# Side chains at the surface of a RidA family protein

A lysine stands out on the strands of this binding site, a positive charge among leucines, phenylalanines and threonines. It belongs to our target, a RidA family protein from Alphaproteobacteria.

Target sequence: MSQTAARPSFAPTRSLPLPGGARLVFCSGVTARGSAAEGGPIEAQAEECFARLARALAAEGAGLGDLLKITTFLGDMRHYAGFDAARRRAFAGVETPPASTCVGGALFTSPGCVIEIEGIAVRGALAS

Starting 80-residue minibinder: GAGESRLEEIAGVMVLQGNLEFGVEYSAEQLDKLKNGSPEERAEVRAQAREQHAEAVLSYLVRKGNLTEAEKEETLRRMR

A model of the two together, with the target as the first chain:
Amino acid sequence: MSQTAARPSFAPTRSLPLPGGARLVFCSGVTARGSAAEGGPIEAQAEECFARLARALAAEGAGLGDLLKITTFLGDMRHYAGFDAARRRAFAGVETPPASTCVGGALFTSPGCVIEIEGIAVRGALAS
Amino acid sequence: GAGESRLEEIAGVMVLQGNLEFGVEYSAEQLDKLKNGSPEERAEVRAQAREQHAEAVLSYLVRKGNLTEAEKEETLRRMR
Repeated sequence: MSQTAARPSFAPTRSLPLPGGARLVFCSGVTARGSAAEGGPIEAQAEECFARLARALAAEGAGLGDLLKITTFLGDMRHYAGFDAARRRAFAGVETPPASTCVGGALFTSPGCVIEIEGIAVRGALAS
Repeated sequence: GAGESRLEEIAGVMVLQGNLEFGVEYSAEQLDKLKNGSPEERAEVRAQAREQHAEAVLSYLVRKGNLTEAEKEETLRRMR
């Protein structure tokens, strides 16, 4: 069936067609799990999350600049400033950054993770 | 234009609402499950929120003239 030895139990993205040829893209929540940043400080983990989102979006032919909404889950809201610093860097080259909701008190499947970020993007031509 | 961010603490869970044009508010029950719930309950809230976020984004696209209301309704129907 699968041509690979292992596949994730979920897709990194799911997309739906919109009229006019654009696509609505939903990105699975990402953490720093399995990266060098896991277990490290919030800023490094957030940077890894944005890198993973960018990679997932690239598989759909999109980039961070196509995000309309992100939702961030923090284990501890005291990490907000470090997350915000990473977010500012990730979207520094983006003319209109996404709307953003950040929720604290989240639980994660890996004890070393302190942040998870998910997103919704639109790929393709939209009049603006 | 972009709305202003809003920081709100609810029962030890801080909710920052982003751009008011398509912000999504979580109910008190959703926030409680995020704070106190099992991994399964958290996954349930994320599934609920995914639909809420999709509707908010589609409503934004209607306001910007990128979709009609009928096209929004059809897209939501296909998601379900």

We compare a series of binder mutants, each against the baseline, meaning the best design so far. Every structure and every effect on binding is computed, not measured.

## The central lysine and the rim

Problem: What does p.His53Glu do in the binder's second helix?

Solution: Predicted affinity rises sharply, and the mutant becomes the baseline. The starting design has no reliable placement on the target, whereas Glu53 forms a salt bridge with target Lys69 and a hydrogen bond to target Thr71. Pairing these charges probably anchors the helix.

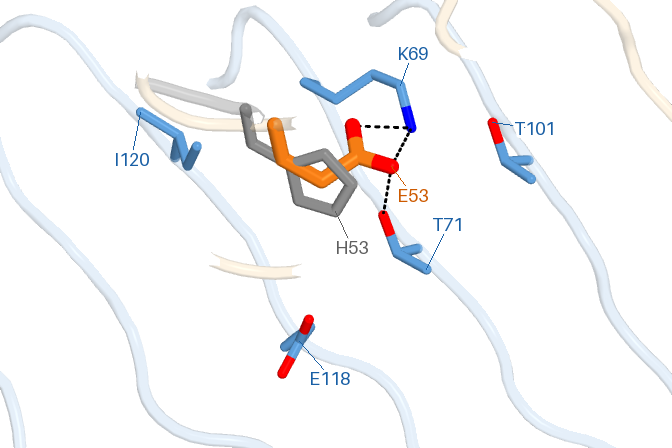
The p.His53Glu mutation, old side chain gray and new orange, with target residues including Lys69, Thr71 and Glu118 in blue. Each close-up shows one of several predicted models, with close polar atoms joined by dashes; the discussion ignores those that don't recur across predictions.

Problem: Does p.Lys35Gln, which removes a charge from the first helix, matter?

Solution: It is predicted to be tolerated, without gain, so the baseline stands. Lysine only grazes target Gly105, and glutamine only grazes target Gly104 and Gly105, suggesting that little depends on this charge.

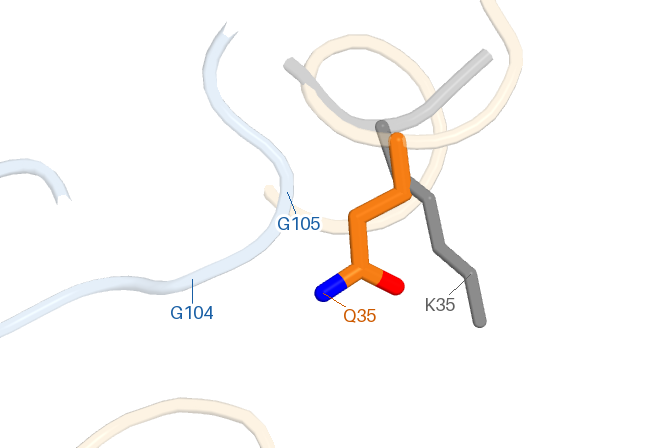
The p.Lys35Gln mutation beside target Gly104 and Gly105.

Problem: What if a loop mutation, p.Asn66Leu, accompanies p.Glu71Phe in the third helix?

Solution: The pair is predicted to be severely damaging and is dropped. In the baseline, Asn66 rests on target Leu126 and hydrogen-bonds to the backbone of target Ala127, while Glu71 lies against target Pro19. The mutant cannot be placed reliably, and we cannot apportion blame.

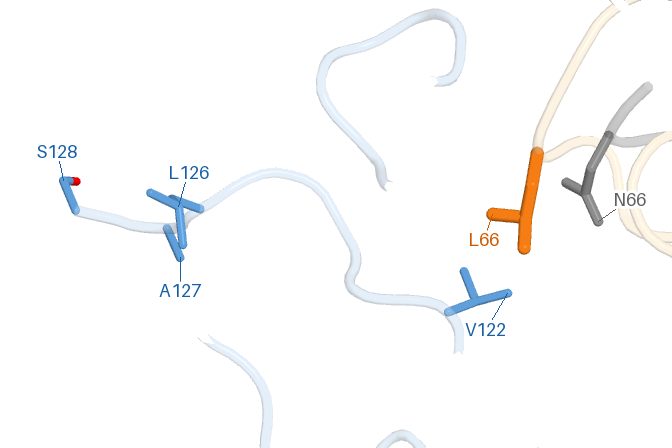
The p.Asn66Leu mutation with target Val122, Leu126, Ala127 and Ser128.

## The paired strands and their surroundings

Problem: How does the binder's second strand respond to p.Gly18Glu?

Solution: The mutant is a far better predicted binder and is carried forward. Glycine has no lasting contact, but Glu18 pairs its backbone with target Ser100, packs against and hydrogen-bonds to target Tyr80, and forms a salt bridge with target Arg87. Nearby contacts shift, with binder Met14 replacing Val13 as the backbone partner of target Gly104. Losing a flexible glycine plausibly steadies the strand.

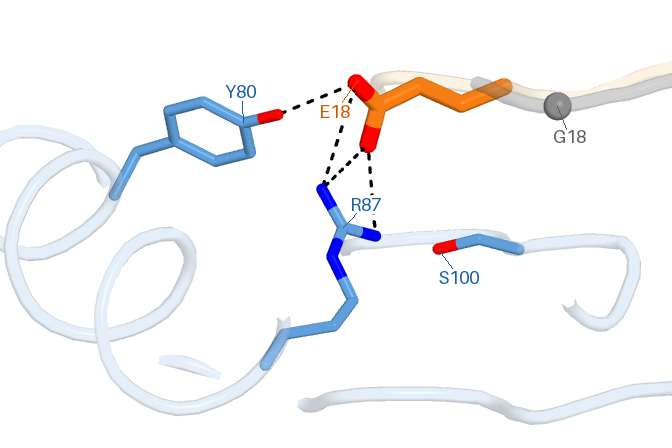
The p.Gly18Glu mutation with target Tyr80, Arg87 and Ser100.

Problem: What comes of an aromatic ring in the first helix, p.Leu34Phe?

Solution: The mutant scores about level with the baseline and is not kept. Leucine skims target Phe73 and the loop from Gly105 to Leu107, while phenylalanine settles against Phe73. The closer contact brings no evident benefit here.

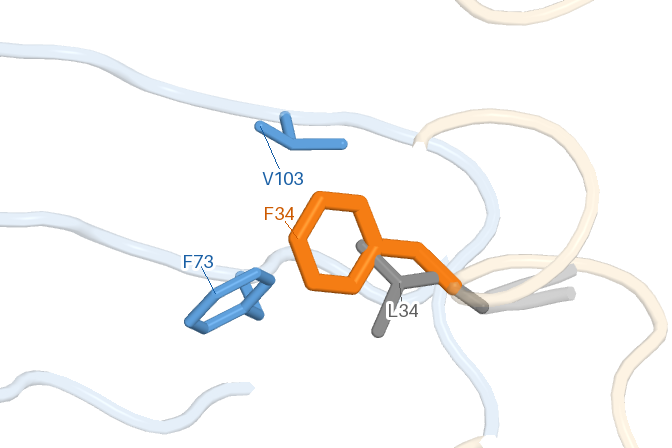
The p.Leu34Phe mutation with target Phe73 and Val103.

Problem: And trading a ring for an acid in a binder loop, p.Tyr26Glu?

Solution: Predicted affinity falls steeply, so Tyr26 stays. Tyrosine only brushes target Thr71 and Thr101, and glutamate only Thr101, which hardly explains the loss. Indirect effects may contribute: binder Glu53 now lies near the like-charged target Glu118, and binder Glu18 stops packing against target Tyr80.

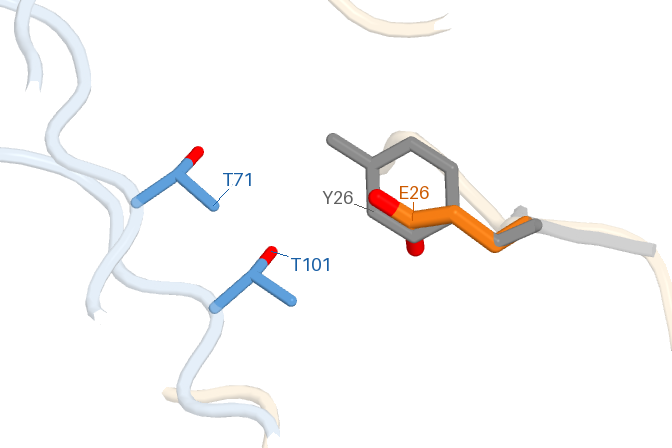
The p.Tyr26Glu mutation with target Thr71 and Thr101.

Problem: What happens when p.Val57Trp enlarges a side chain on the second helix?

Solution: This mutant is predicted to bind far worse and is set aside. Valine fits against target Ile120; with tryptophan, no dependable arrangement of the complex emerges. The large ring probably lacks room.

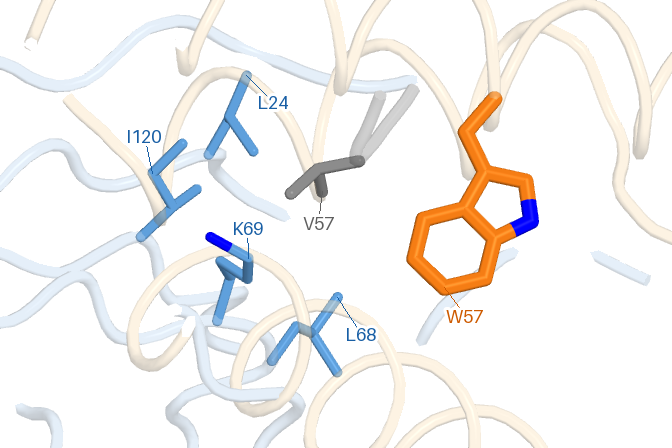
The p.Val57Trp mutant laid onto the baseline's pose, with target Leu24, Leu68, Lys69 and Ile120.

Problem: How does tryptophan fare in the second strand, as p.Glu18Trp?

Solution: It is predicted to be advantageous and joins the baseline. Glutamate's contacts with target Tyr80 and Arg87 give way to packing against target Pro98 and Ala99, while the backbone bond to Ser100 remains. Covering this nonpolar patch may outweigh the lost salt bridge.

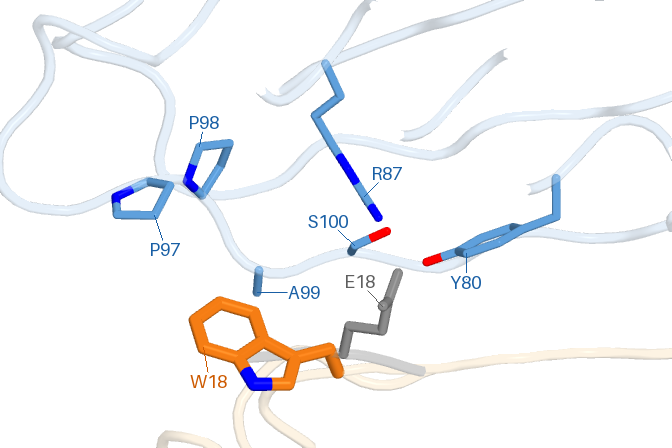
The p.Glu18Trp mutation with target Tyr80, Arg87 and Pro97 through Ser100.

Problem: Does length matter on the second helix, where p.Glu53Asp preserves the charge?

Solution: The mutant scores far below the baseline, which keeps glutamate. Both acids form a salt bridge with target Lys69, hydrogen-bond to target Thr71 and sit near target Glu118, so these contacts leave the result unexplained. Binder Arg50 does lose its packing against target Ile120, perhaps because the shorter acid pulls the helix out of position.

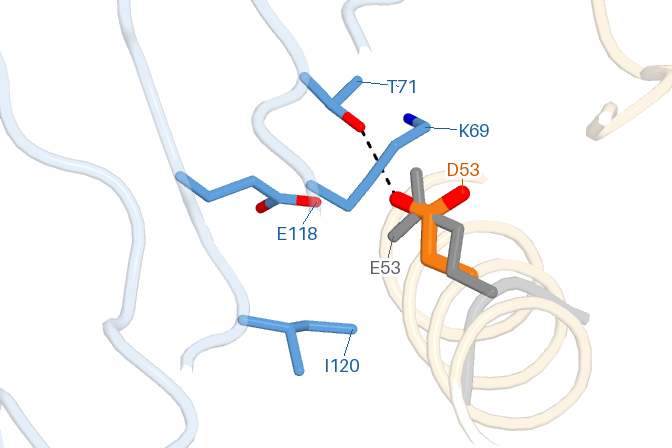
The p.Glu53Asp mutation with target Lys69, Thr71, Glu118 and Ile120.

## Target Phe73 and the neighbouring strand

Problem: What follows from combining p.Leu34Phe in the first helix with p.Ala49Met in the second?

Solution: Predicted affinity rises, and both mutations are carried forward. Phe34 exchanges leucine's backbone bond to target Leu107 for packing against target Phe73, Val103 and Ala106. Met49 also reaches Phe73, where alanine has no stable contact, suggesting a shared hydrophobic cluster. Phe34 alone is neutral on an earlier baseline and Met49 is never tested alone, so the credit goes to the pair.

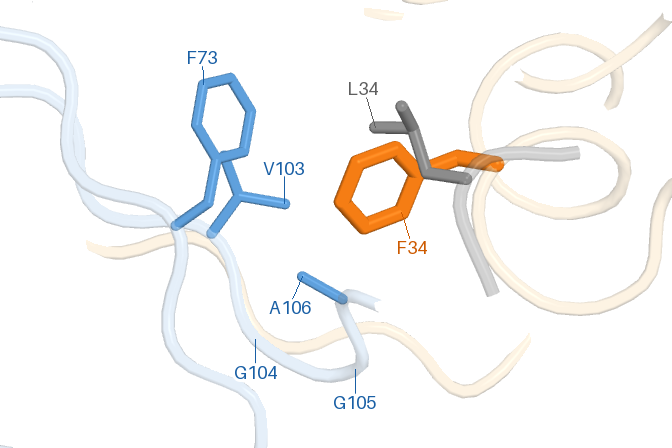
The p.Leu34Phe mutation with target Phe73 and Val103 through Ala106.

Problem: What does a smaller ring, p.Trp18His, do in the second strand?

Solution: Predicted binding is essentially unchanged, and Trp18 stays. Histidine gives up target Pro98 and Ala99, but hydrogen-bonds to target Tyr80 and lies against target Ser100, retaining the backbone bond. The two rings seem to offer comparable benefits by different routes.

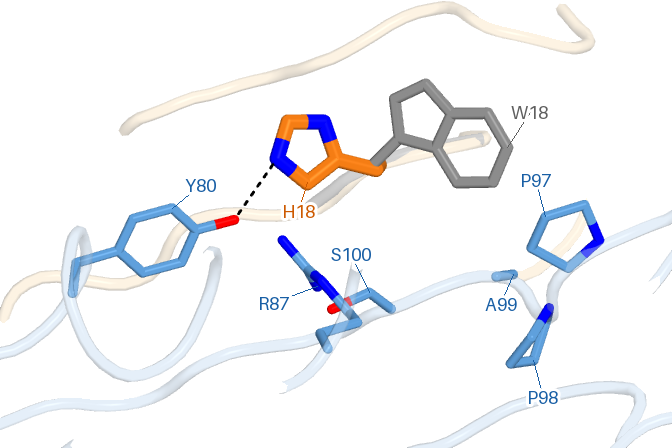
The p.Trp18His mutation with target Tyr80, Arg87 and Pro97 through Ser100.

Problem: One position earlier, what is the effect of p.Gln17Arg?

Solution: We get a poorer predicted binder and retain glutamine. Both residues pack against target Thr101, but only glutamine hydrogen-bonds to it. Binder Trp18 also slides from target Pro98 and Ala99 toward Arg87 and Pro97. A shorter, neutral amide apparently suits this spot.

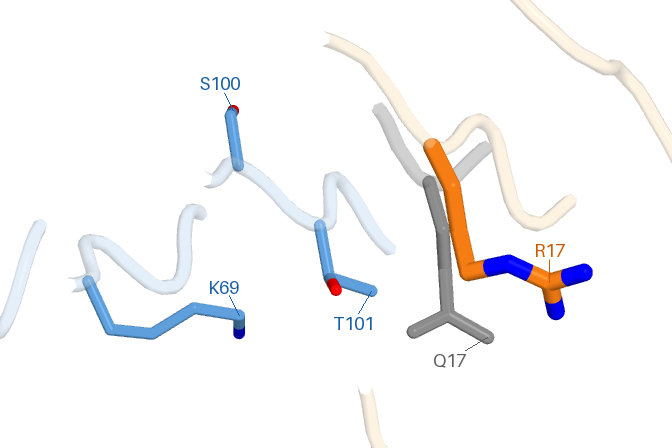
The p.Gln17Arg mutation with target Lys69, Ser100 and Thr101.

Problem: How does an amide behave in the first helix, with p.Phe34Asn?

Solution: It is predicted to be highly damaging, so Phe34 remains. Firm packing against target Phe73, Val103 and Ala106 dwindles to glancing contact, and binder Arg46 loses its salt bridge with target Glu118. Asparagine is probably too small and polar for a patch that accepts leucine or phenylalanine.

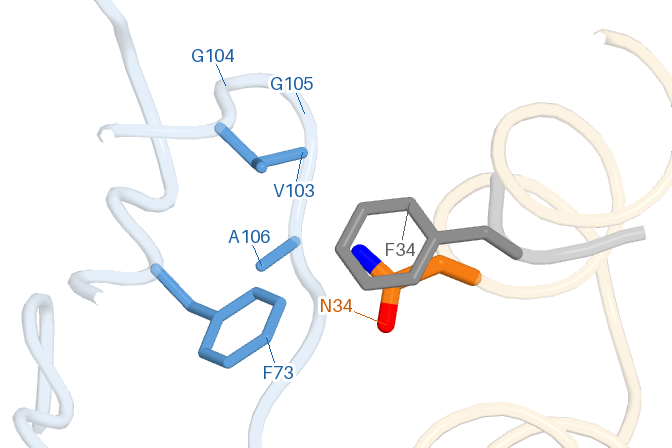
The p.Phe34Asn mutation with target Phe73 and Val103 through Ala106.

## The binder's second and third helices

Problem: What results from p.Arg42Gly in the second helix together with p.Asn66Ile in the following loop?

Solution: The mutant is predicted to bind worse and is not adopted. Glycine loses arginine's packing against target Leu107. Isoleucine still meets target Leu126, but lacks asparagine's hydrogen bond to the Ala127 backbone. Either loss could be responsible, as could glycine's tendency to loosen helices.

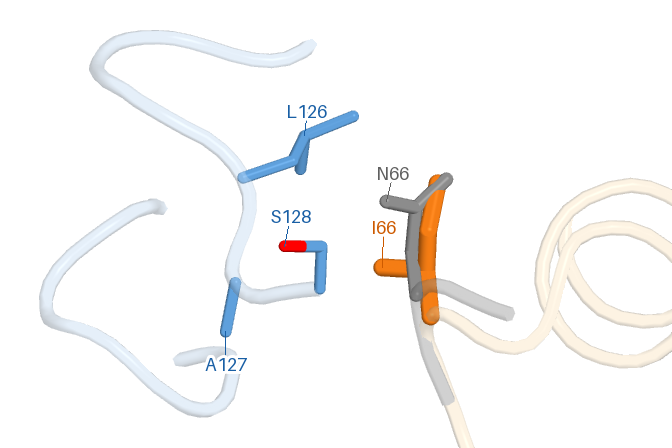
The p.Asn66Ile mutation with target Leu126, Ala127 and Ser128.

Problem: What if p.Val57Ala shortens a side chain on the second helix?

Solution: Predicted affinity falls, and valine stays. In this baseline it touches target Leu68, Lys69 and Ile120, whereas alanine reaches only Ile120. Together with the tryptophan result, this suggests a space suited to a medium-sized hydrophobic residue.

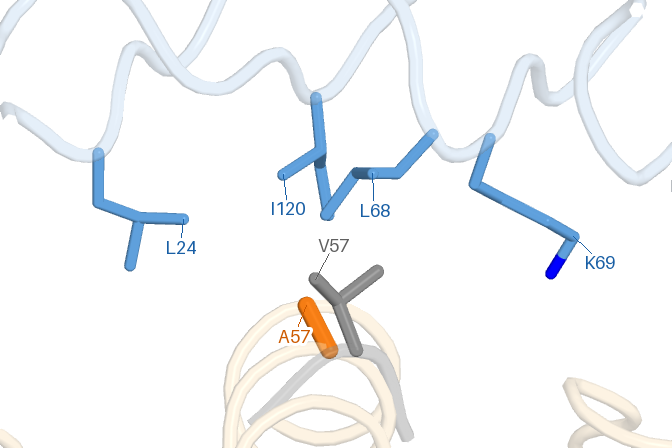
The p.Val57Ala mutation with target Leu24, Leu68, Lys69 and Ile120.

Problem: How do p.Arg50Lys in the second helix and p.Arg78Met in the third fare together?

Solution: They are predicted to be tolerated, leaving the baseline as it is. Either residue at binder position 50 makes only faint contact with target Glu118. Met78 loses arginine's packing against target Pro17 but keeps the backbone hydrogen bond to target Arg14, which may be why little changes.

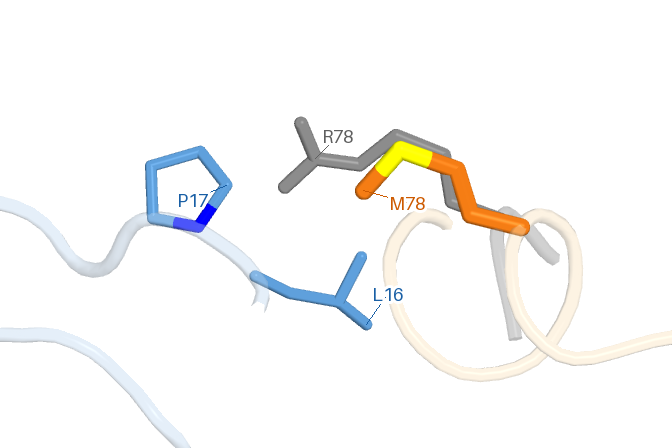
The p.Arg78Met mutation with target Leu16 and Pro17.

Problem: What about two tyrosines, p.Val13Tyr in the second strand and p.Arg78Tyr in the third helix?

Solution: This is a much poorer predicted binder, and neither mutation is kept. Val13 grazes target Val103 and Gly104, and Tyr13 only Gly104. Tyr78 keeps the bond to target Arg14 but shifts its packing from target Pro17 to Leu16. Binder Trp18 also leaves target Pro98 and Ala99, hinting at a disturbed strand, though neither tyrosine can be singled out.

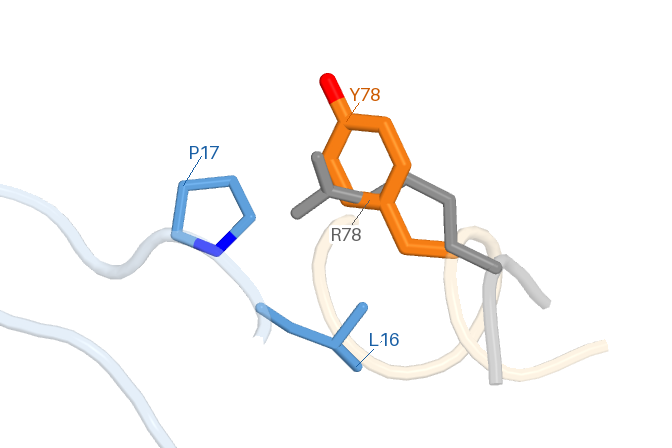
The p.Arg78Tyr mutation with target Leu16 and Pro17.

## The whole interface

The best design of the series carries p.Gly18Trp, p.Leu34Phe, p.Ala49Met and p.His53Glu. It has a confidently modelled interface and is predicted to bind far better than the start.

Its sequence: GAGESRLEEIAGVMVLQWNLEFGVEYSAEQLDKFKNGSPEERAEVRAQMREQEAEAVLSYLVRKGNLTEAEKEETLRRMR

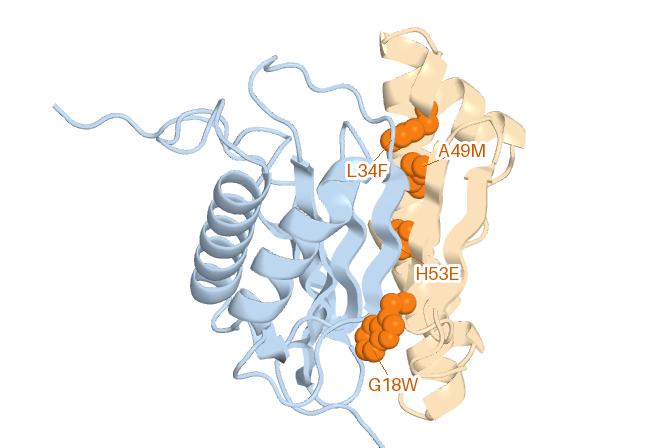
The final complex, target pale blue and binder pale orange, with side chains that differ from the start as orange spheres.

What does this target want? The predictions favor glutamate at binder position 53, facing target Lys69 and Thr71. They favor a strand whose residues 14, 16 and 18 pair with the backbone of target Gly104, Cys102 and Ser100, with glutamine at binder position 17 and tryptophan or histidine at 18. They also favor hydrophobic packing: binder Phe34 and Met49 together around target Phe73, and binder Val57 against target Ile120.

Binder positions 35, 50 and 78 appear to allow some variation. The predictions argue against glycine at 18, histidine or aspartate at 53, arginine at 17, glutamate at 26, a small polar residue at 34, and a side chain much larger or smaller than valine at 57.